The target was general stress protein 18 from Lactobacillales. Its binding site spanned helices, strands and loops, and mixed many acidic side chains with a few hydrophobic, polar and basic ones.

Target sequence: MAKVAVVLTDLFEDVEFTSPRDALVEAGHEVVVVGFEKGTTVTGKKEKASVEIDIGIDEANPKDFDALLIPGGYSPDQLRDDERFLDFVRHFSNEKKFIFSICHAPQLLVNADVIRGKDLTSVSQVSVDVKNAGGNFIDKAVVIDDSGLISSRTPDDLEDFNEAILNALNK

The binder was a 64-residue minibinder that presented two helices and their connecting loop to this site.

Starting sequence: NLEERVRMFKRDYRKAVEAYKRNAAMLVNHAKETGNIEEMKKALRHAERRFERRVERLLKKYLG

In silico complex, binder last:
Amino acid sequence: MAKVAVVLTDLFEDVEFTSPRDALVEAGHEVVVVGFEKGTTVTGKKEKASVEIDIGIDEANPKDFDALLIPGGYSPDQLRDDERFLDFVRHFSNEKKFIFSICHAPQLLVNADVIRGKDLTSVSQVSVDVKNAGGNFIDKAVVIDDSGLISSRTPDDLEDFNEAILNALNK
Amino acid sequence: NLEERVRMFKRDYRKAVEAYKRNAAMLVNHAKETGNIEEMKKALRHAERRFERRVERLLKKYLG
């Protein structure tokens, strides 16, 4: 039983949140949506998912969580401008906790400066950013780094992504 | 001193303004591509509230 934080704001990629959330909940894990302000409803960029923020970033203690999930879309690009979210992400990297990253999510990891020397993947548009930040970009459906960073590229990778996430948390 | 605190407030306020402008431009461009004005308005109001809260924190941090 793990407690997984999801950092999220408007225009996230709908299935990159809903698919791993559903897989985690079905497996008996807890999913907590961390956003800018508790009670705000954010909408995915495809308008299929409408999600209420469970806890605001000012109230979220990263020590309370076992792992971090970062869905893509336009959400990471908005979060990366806020030092509070960068500090939140750094906790998971510094404490060697799992970080589950898909699609554009590495935009946030780049700003937090937690990619250097790690193996990861992303959507192709972000691959140069990953390399420039010192990451070892690998174009595969799932890349697992020894630090606990697990990453995928696009919604097509979700089946493999979810399997890797559940395997990581089941250890 | 007050003068240095005001200088630091101004610096961080400018960063907050630039973040809002970048996010707002992104939201408007997405609405142009999709035609969904109501989604854009909702997301833009969230961005506006984030800006307001960020300014409140800066005021408290440096001036209050």

All structures and binding effects described here were computed, and none was measured in an experiment. Each mutant was compared with the parent sequence, meaning the best design up to that point.

The mutation p.Asn23His, in binder helix 1, made the modelled interaction much stronger. Asparagine had rested against target Gln78; histidine kept that contact and added a hydrogen bond to target Asp81, while binder Met26 gained contact with target Asp77. The ring probably placed a hydrogen-bond donor within reach of the carboxylate. His23 was carried forward.

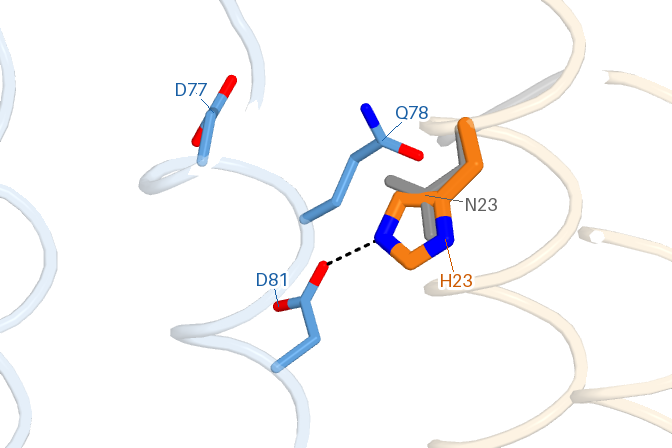
Close-up of p.Asn23His, with the old side chain in gray, the new one in orange, and target Asp77, Gln78 and Asp81 in blue. These views use one predicted model apiece and draw its polar contacts as dashes; some don't hold up in repeat predictions, and the text doesn't count them.

With p.Met26Tyr, the modelled interaction became much weaker. Methionine had lain against target Tyr74, Asp77 and Gln78, whereas the mutant could not be placed reliably on the target. A rigid aromatic ring may not have fitted where a flexible chain did. Met26 stayed.

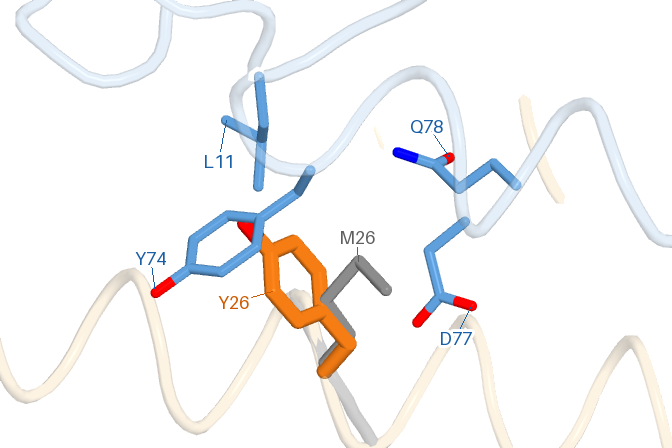
The p.Met26Tyr mutant laid onto the parent's pose, with target Leu11, Tyr74, Asp77 and Gln78.

The pair p.His23Tyr + p.Arg57His greatly weakened the modelled interaction and was dropped. In the parent sequence, His23 bonded to target Asp81, and Arg57 on helix 2 lay against the like-charged target Arg84. The mutant had no dependable binding geometry. Tyrosine's bulk may have outweighed any relief of repulsion, but the two effects could not be separated.

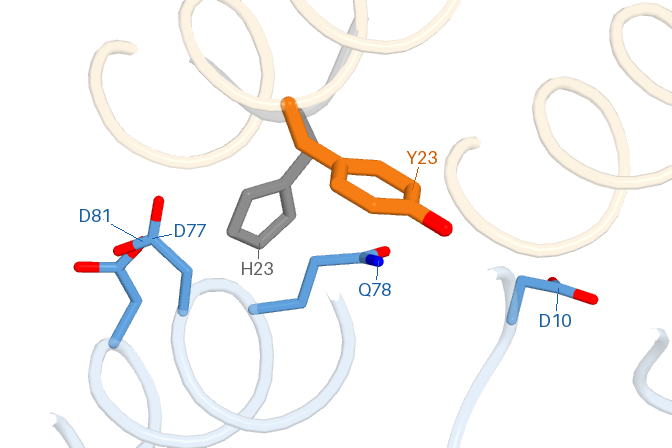
The p.His23Tyr mutation overlaid on the parent's pose, beside target Asp10, Asp77, Gln78 and Asp81.

For p.Ala19Arg + p.Asn36Asp, the modelled interaction was much weaker, and the parent sequence stood. Ala19 in helix 1 had touched target Asp81, and Asn36 in the loop had hydrogen-bonded to target Glu47. The new contacts were uncertain, although crowding by arginine or repulsion between aspartate and Glu47 was plausible.

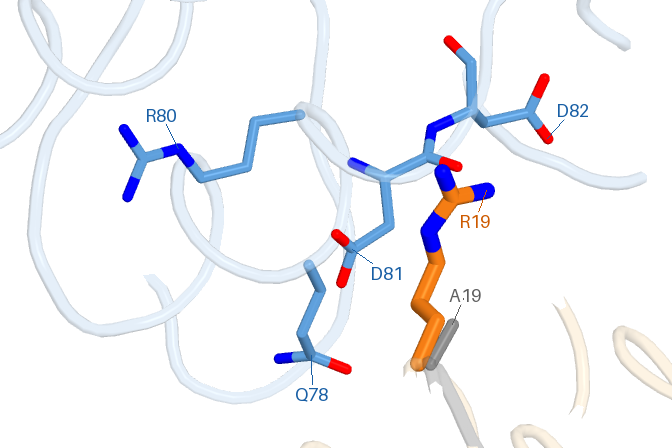
The p.Ala19Arg mutation superimposed on the parent's pose, near target Gln78, Arg80, Asp81 and Asp82.

The mutant p.Ala19Arg + p.Asn36Arg also gave a much weaker modelled interaction and was set aside. Again no trustworthy complex emerged. The shared Arg19 was a suspect, but both mutants had also lost Asn36, so neither position could be blamed alone.

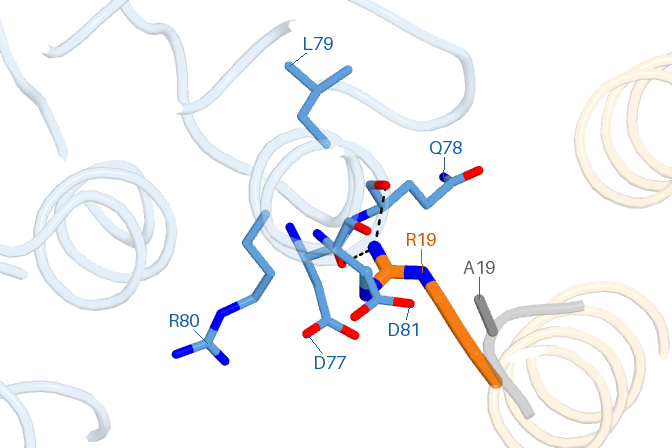
Close-up of p.Ala19Arg with target Asp77, Gln78, Leu79, Arg80 and Asp81.

Under p.His23Ser + p.His30Gln, the modelled interaction weakened sharply. Besides the His23 bond to target Asp81, this put at stake the His30 contacts with target Leu11, Lys45 and Tyr74, including a hydrogen bond to the Lys45 backbone. Serine may have been too short, or glutamine a poor substitute for a flat ring, but the complex was too uncertain to tell. Both histidines were retained.

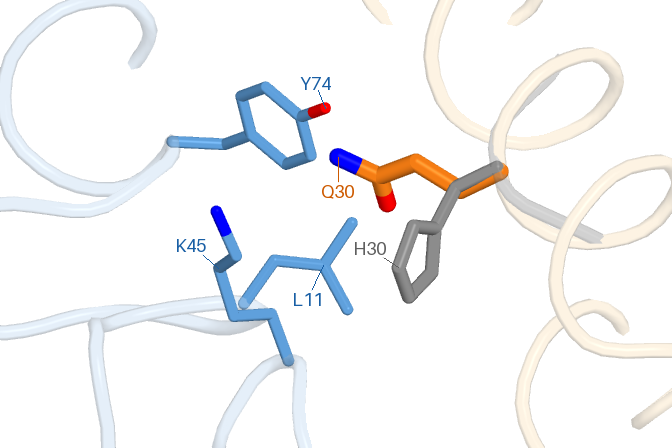
The p.His30Gln mutation laid onto the parent's pose, with target Leu11, Lys45 and Tyr74.

On helix 2, p.Glu39Leu strengthened the modelled interaction. Glutamate had hydrogen-bonded to target Thr43; leucine instead nestled among target Leu11, Thr43, Lys45 and Glu47. Binder Lys42 picked up a bond to Thr43, although His30 lost its contacts with target Lys45 and Asn36 its packing against Glu47. Better nonpolar packing and the removal of a negative charge near Glu47 probably outweighed those losses. Leu39 joined the parent sequence.

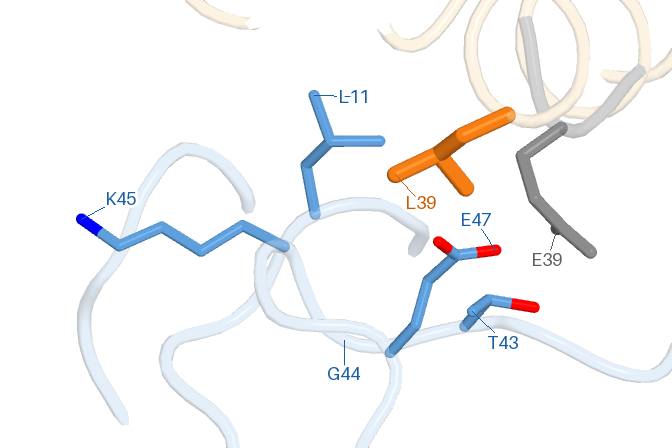
Close-up of p.Glu39Leu with target Leu11, Thr43, Gly44, Lys45 and Glu47.

The combination p.His23Gln + p.Leu39Gly left the modelled interaction much weaker and was not kept. Glutamine preserved histidine's contacts with target Gln78 and Asp81, but glycine only grazed target Glu47. New packing by binder Asn36 and His46 did not compensate. The contacts pointed to position 39, where glycine removed the side chain and may also have loosened the helix.

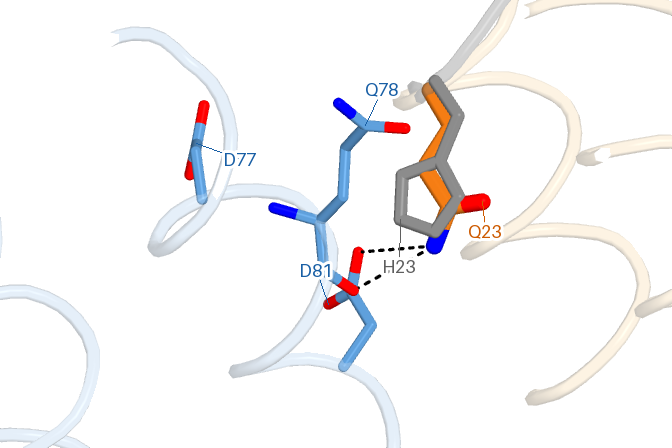
The p.His23Gln mutation beside target Asp77, Gln78 and Asp81.

After p.Arg53Asn, the modelled interaction was essentially unchanged, and the parent sequence remained. A salt bridge from helix 2 to target Glu37 gave way to a marginal contact. The bridge seemed dispensable, perhaps because binder Arg49 also paired with Glu37.

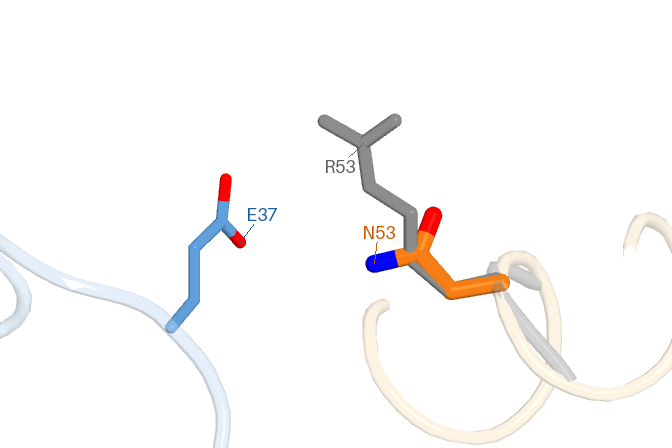
Close-up of p.Arg53Asn with target Glu37.

With p.His23Gln + p.Arg49Lys, the modelled interaction held about level, and neither mutation was adopted. Gln23 lacked the bond to the target Gln78 backbone but still touched that residue and bonded to Asp81. Lys49 kept the salt bridge to target Glu37 without arginine's packing, and binder Arg57 stopped packing against target Arg84. Both replacements apparently preserved the chemistry that mattered, which further implicated Gly39 in the earlier mutant containing Gln23.

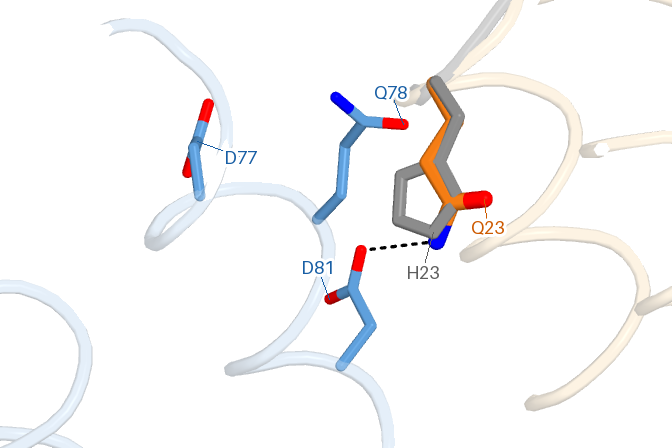
Target Asp77, Gln78 and Asp81 around the p.His23Gln mutation.

The mutant p.Arg49Lys + p.Arg50Asn had a weaker modelled interaction and was discarded. Lys49 again paired with target Glu37. Asn50 still met target Phe36 but lost arginine's hydrogen bond to target Gln78, and added contacts from binder Arg22 and His23 did not make up for it. Since Lys49 had just been tolerated, the shorter reach at position 50 was the likelier cause.

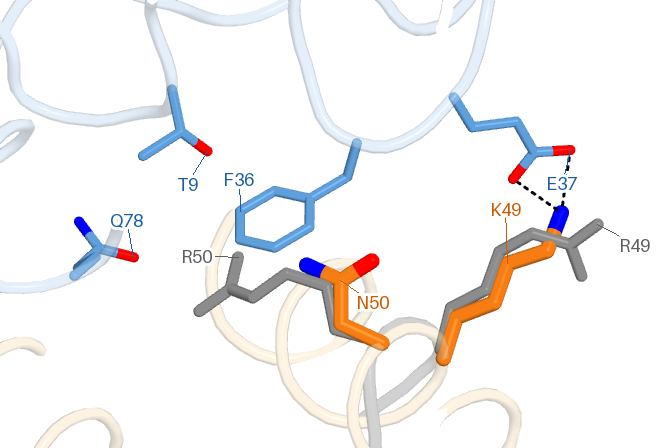
Close-up of p.Arg49Lys + p.Arg50Asn with target Thr9, Phe36, Glu37 and Gln78.

Reversing a charge on helix 1 with p.Arg22Glu made the modelled interaction much weaker. Arginine had formed salt bridges with target Asp77 and Asp81, despite the nearby target Arg80. Glutamate lost them and brought its own negative charge close to Asp81, presumably turning attraction into repulsion. Arg22 stayed.

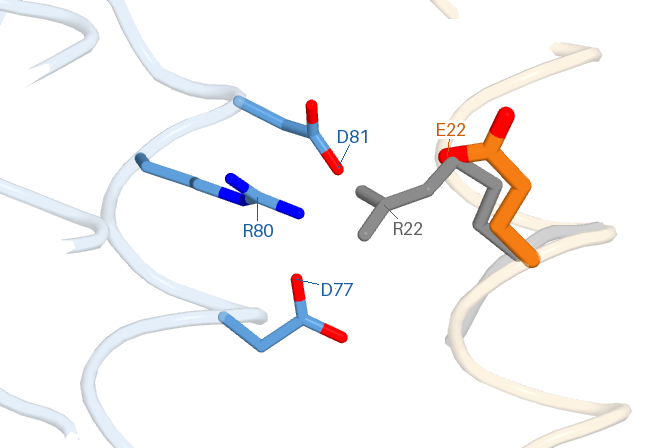
The p.Arg22Glu mutation with target Asp77, Arg80 and Asp81.

Together, p.Leu27Ile + p.Ala43Gln made the modelled interaction stronger, and both entered the parent sequence. Ile27 on helix 1 had less contact with target Leu11 than leucine had, while Gln43 on helix 2 lay against target Asp10, as alanine had. Elsewhere, binder Arg22 bonded to the backbone of target Asp77 and His30 recovered its contacts with target Lys45, while Leu39 lost touch with Leu11 and Lys42 lost its bond to target Thr43. The binder may have settled differently, but the local contacts did not explain the gain or single out either mutation.

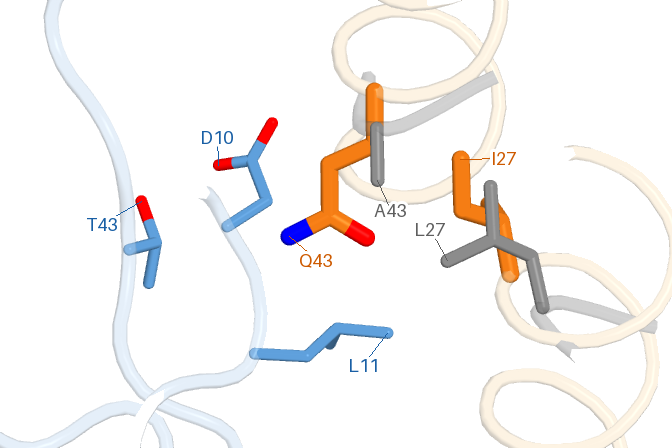
Close-up of p.Leu27Ile + p.Ala43Gln with target Asp10, Leu11 and Thr43.

The mutation p.Arg22Met weakened the modelled interaction and was rejected. Methionine touched target Asp77 but offered neither the salt bridges nor the backbone hydrogen bond, and binder Ala19 lost contact with target Asp81. A neutral residue cost less than glutamate had, consistent with a preference for positive charge here.

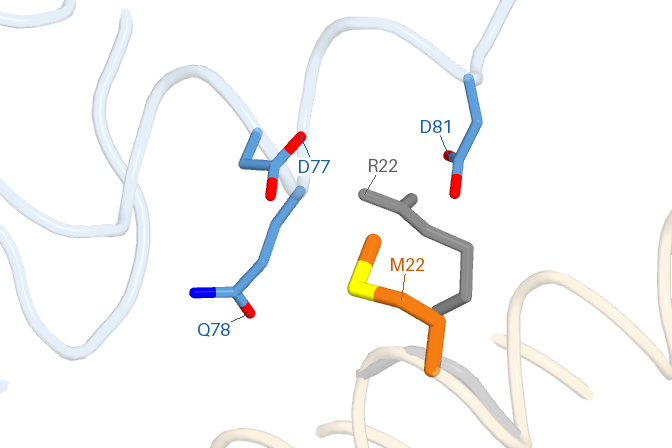
The p.Arg22Met mutation near target Asp77, Gln78 and Asp81.

With p.Lys42Val, the modelled interaction stayed about the same, so the parent sequence was kept. Lysine on helix 2 had only brushed target Thr41, and valine made no lasting contact, suggesting there was little to lose.

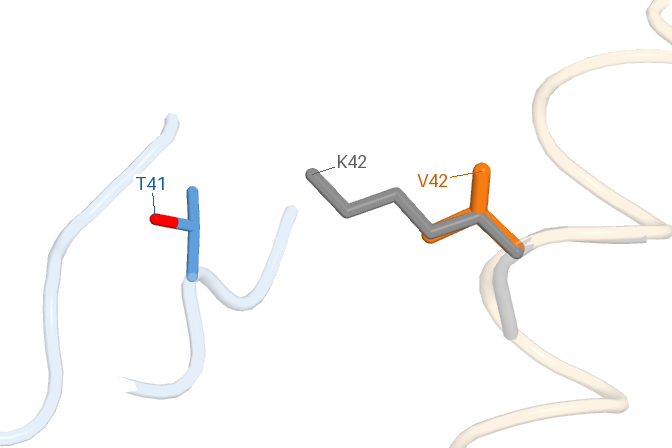
Close-up of p.Lys42Val with target Thr41.

The mutation p.Ala19Ile made no appreciable difference to the modelled interaction and was not carried forward. Isoleucine rested against target Asp81 as alanine had, while binder Arg50 lost a hydrogen bond to target Thr9. Position 19 therefore appeared to accept some extra bulk without benefiting from it.

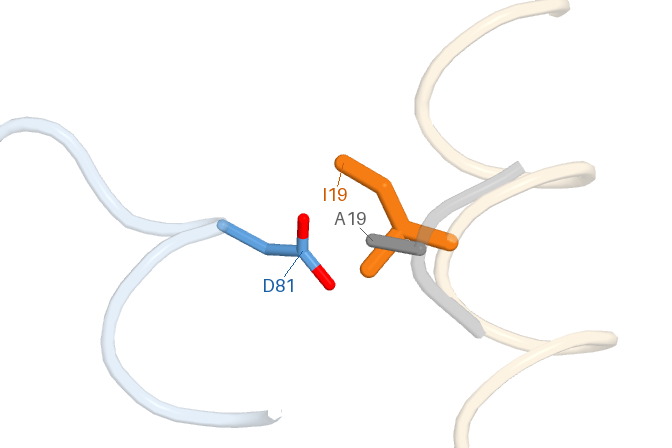
The p.Ala19Ile mutation beside target Asp81.

The best design overall carried p.Asn23His + p.Leu27Ile + p.Glu39Leu + p.Ala43Gln. Its modelled interaction was much stronger than that of the starting design, and its interface was predicted with confidence.

Final sequence: NLEERVRMFKRDYRKAVEAYKRHAAMIVNHAKETGNIELMKKQLRHAERRFERRVERLLKKYLG

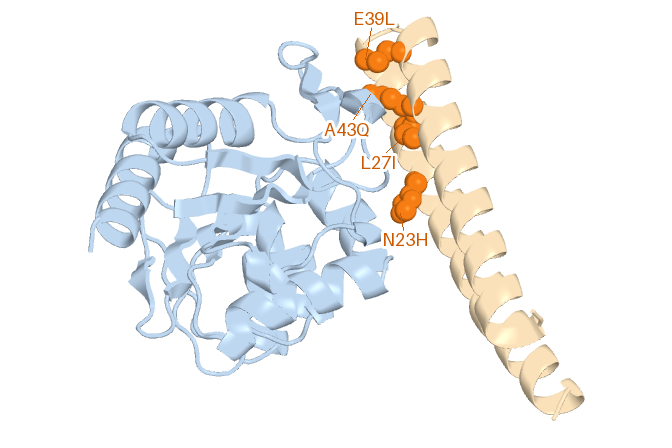
The whole final complex, with the target in pale blue, the binder in pale orange, and side chains that differ from the start as orange spheres.

On binder helix 1, the predictions favored a positive side chain at position 22, facing target Asp77 and Asp81, and a donor at 23 able to reach Asp81, either histidine or probably glutamine. Flexible methionine suited position 26. On helix 2, they favored hydrophobic leucine at 39, a positive residue at 49 for target Glu37, and probably the long reach of arginine at 50. Ile27 and Gln43 helped as a pair. His30 and Asn36 seemed worth keeping, though neither was tested alone, while positions 19, 42 and 53 each tolerated a substitution.

The predictions argued against removing or reversing the charge at binder position 22, placing tyrosine at 26, and probably using glycine at 39 or a short side chain at 50. Tyrosine or serine at 23 and arginine at 19 also warranted caution, although they had appeared only alongside other mutations.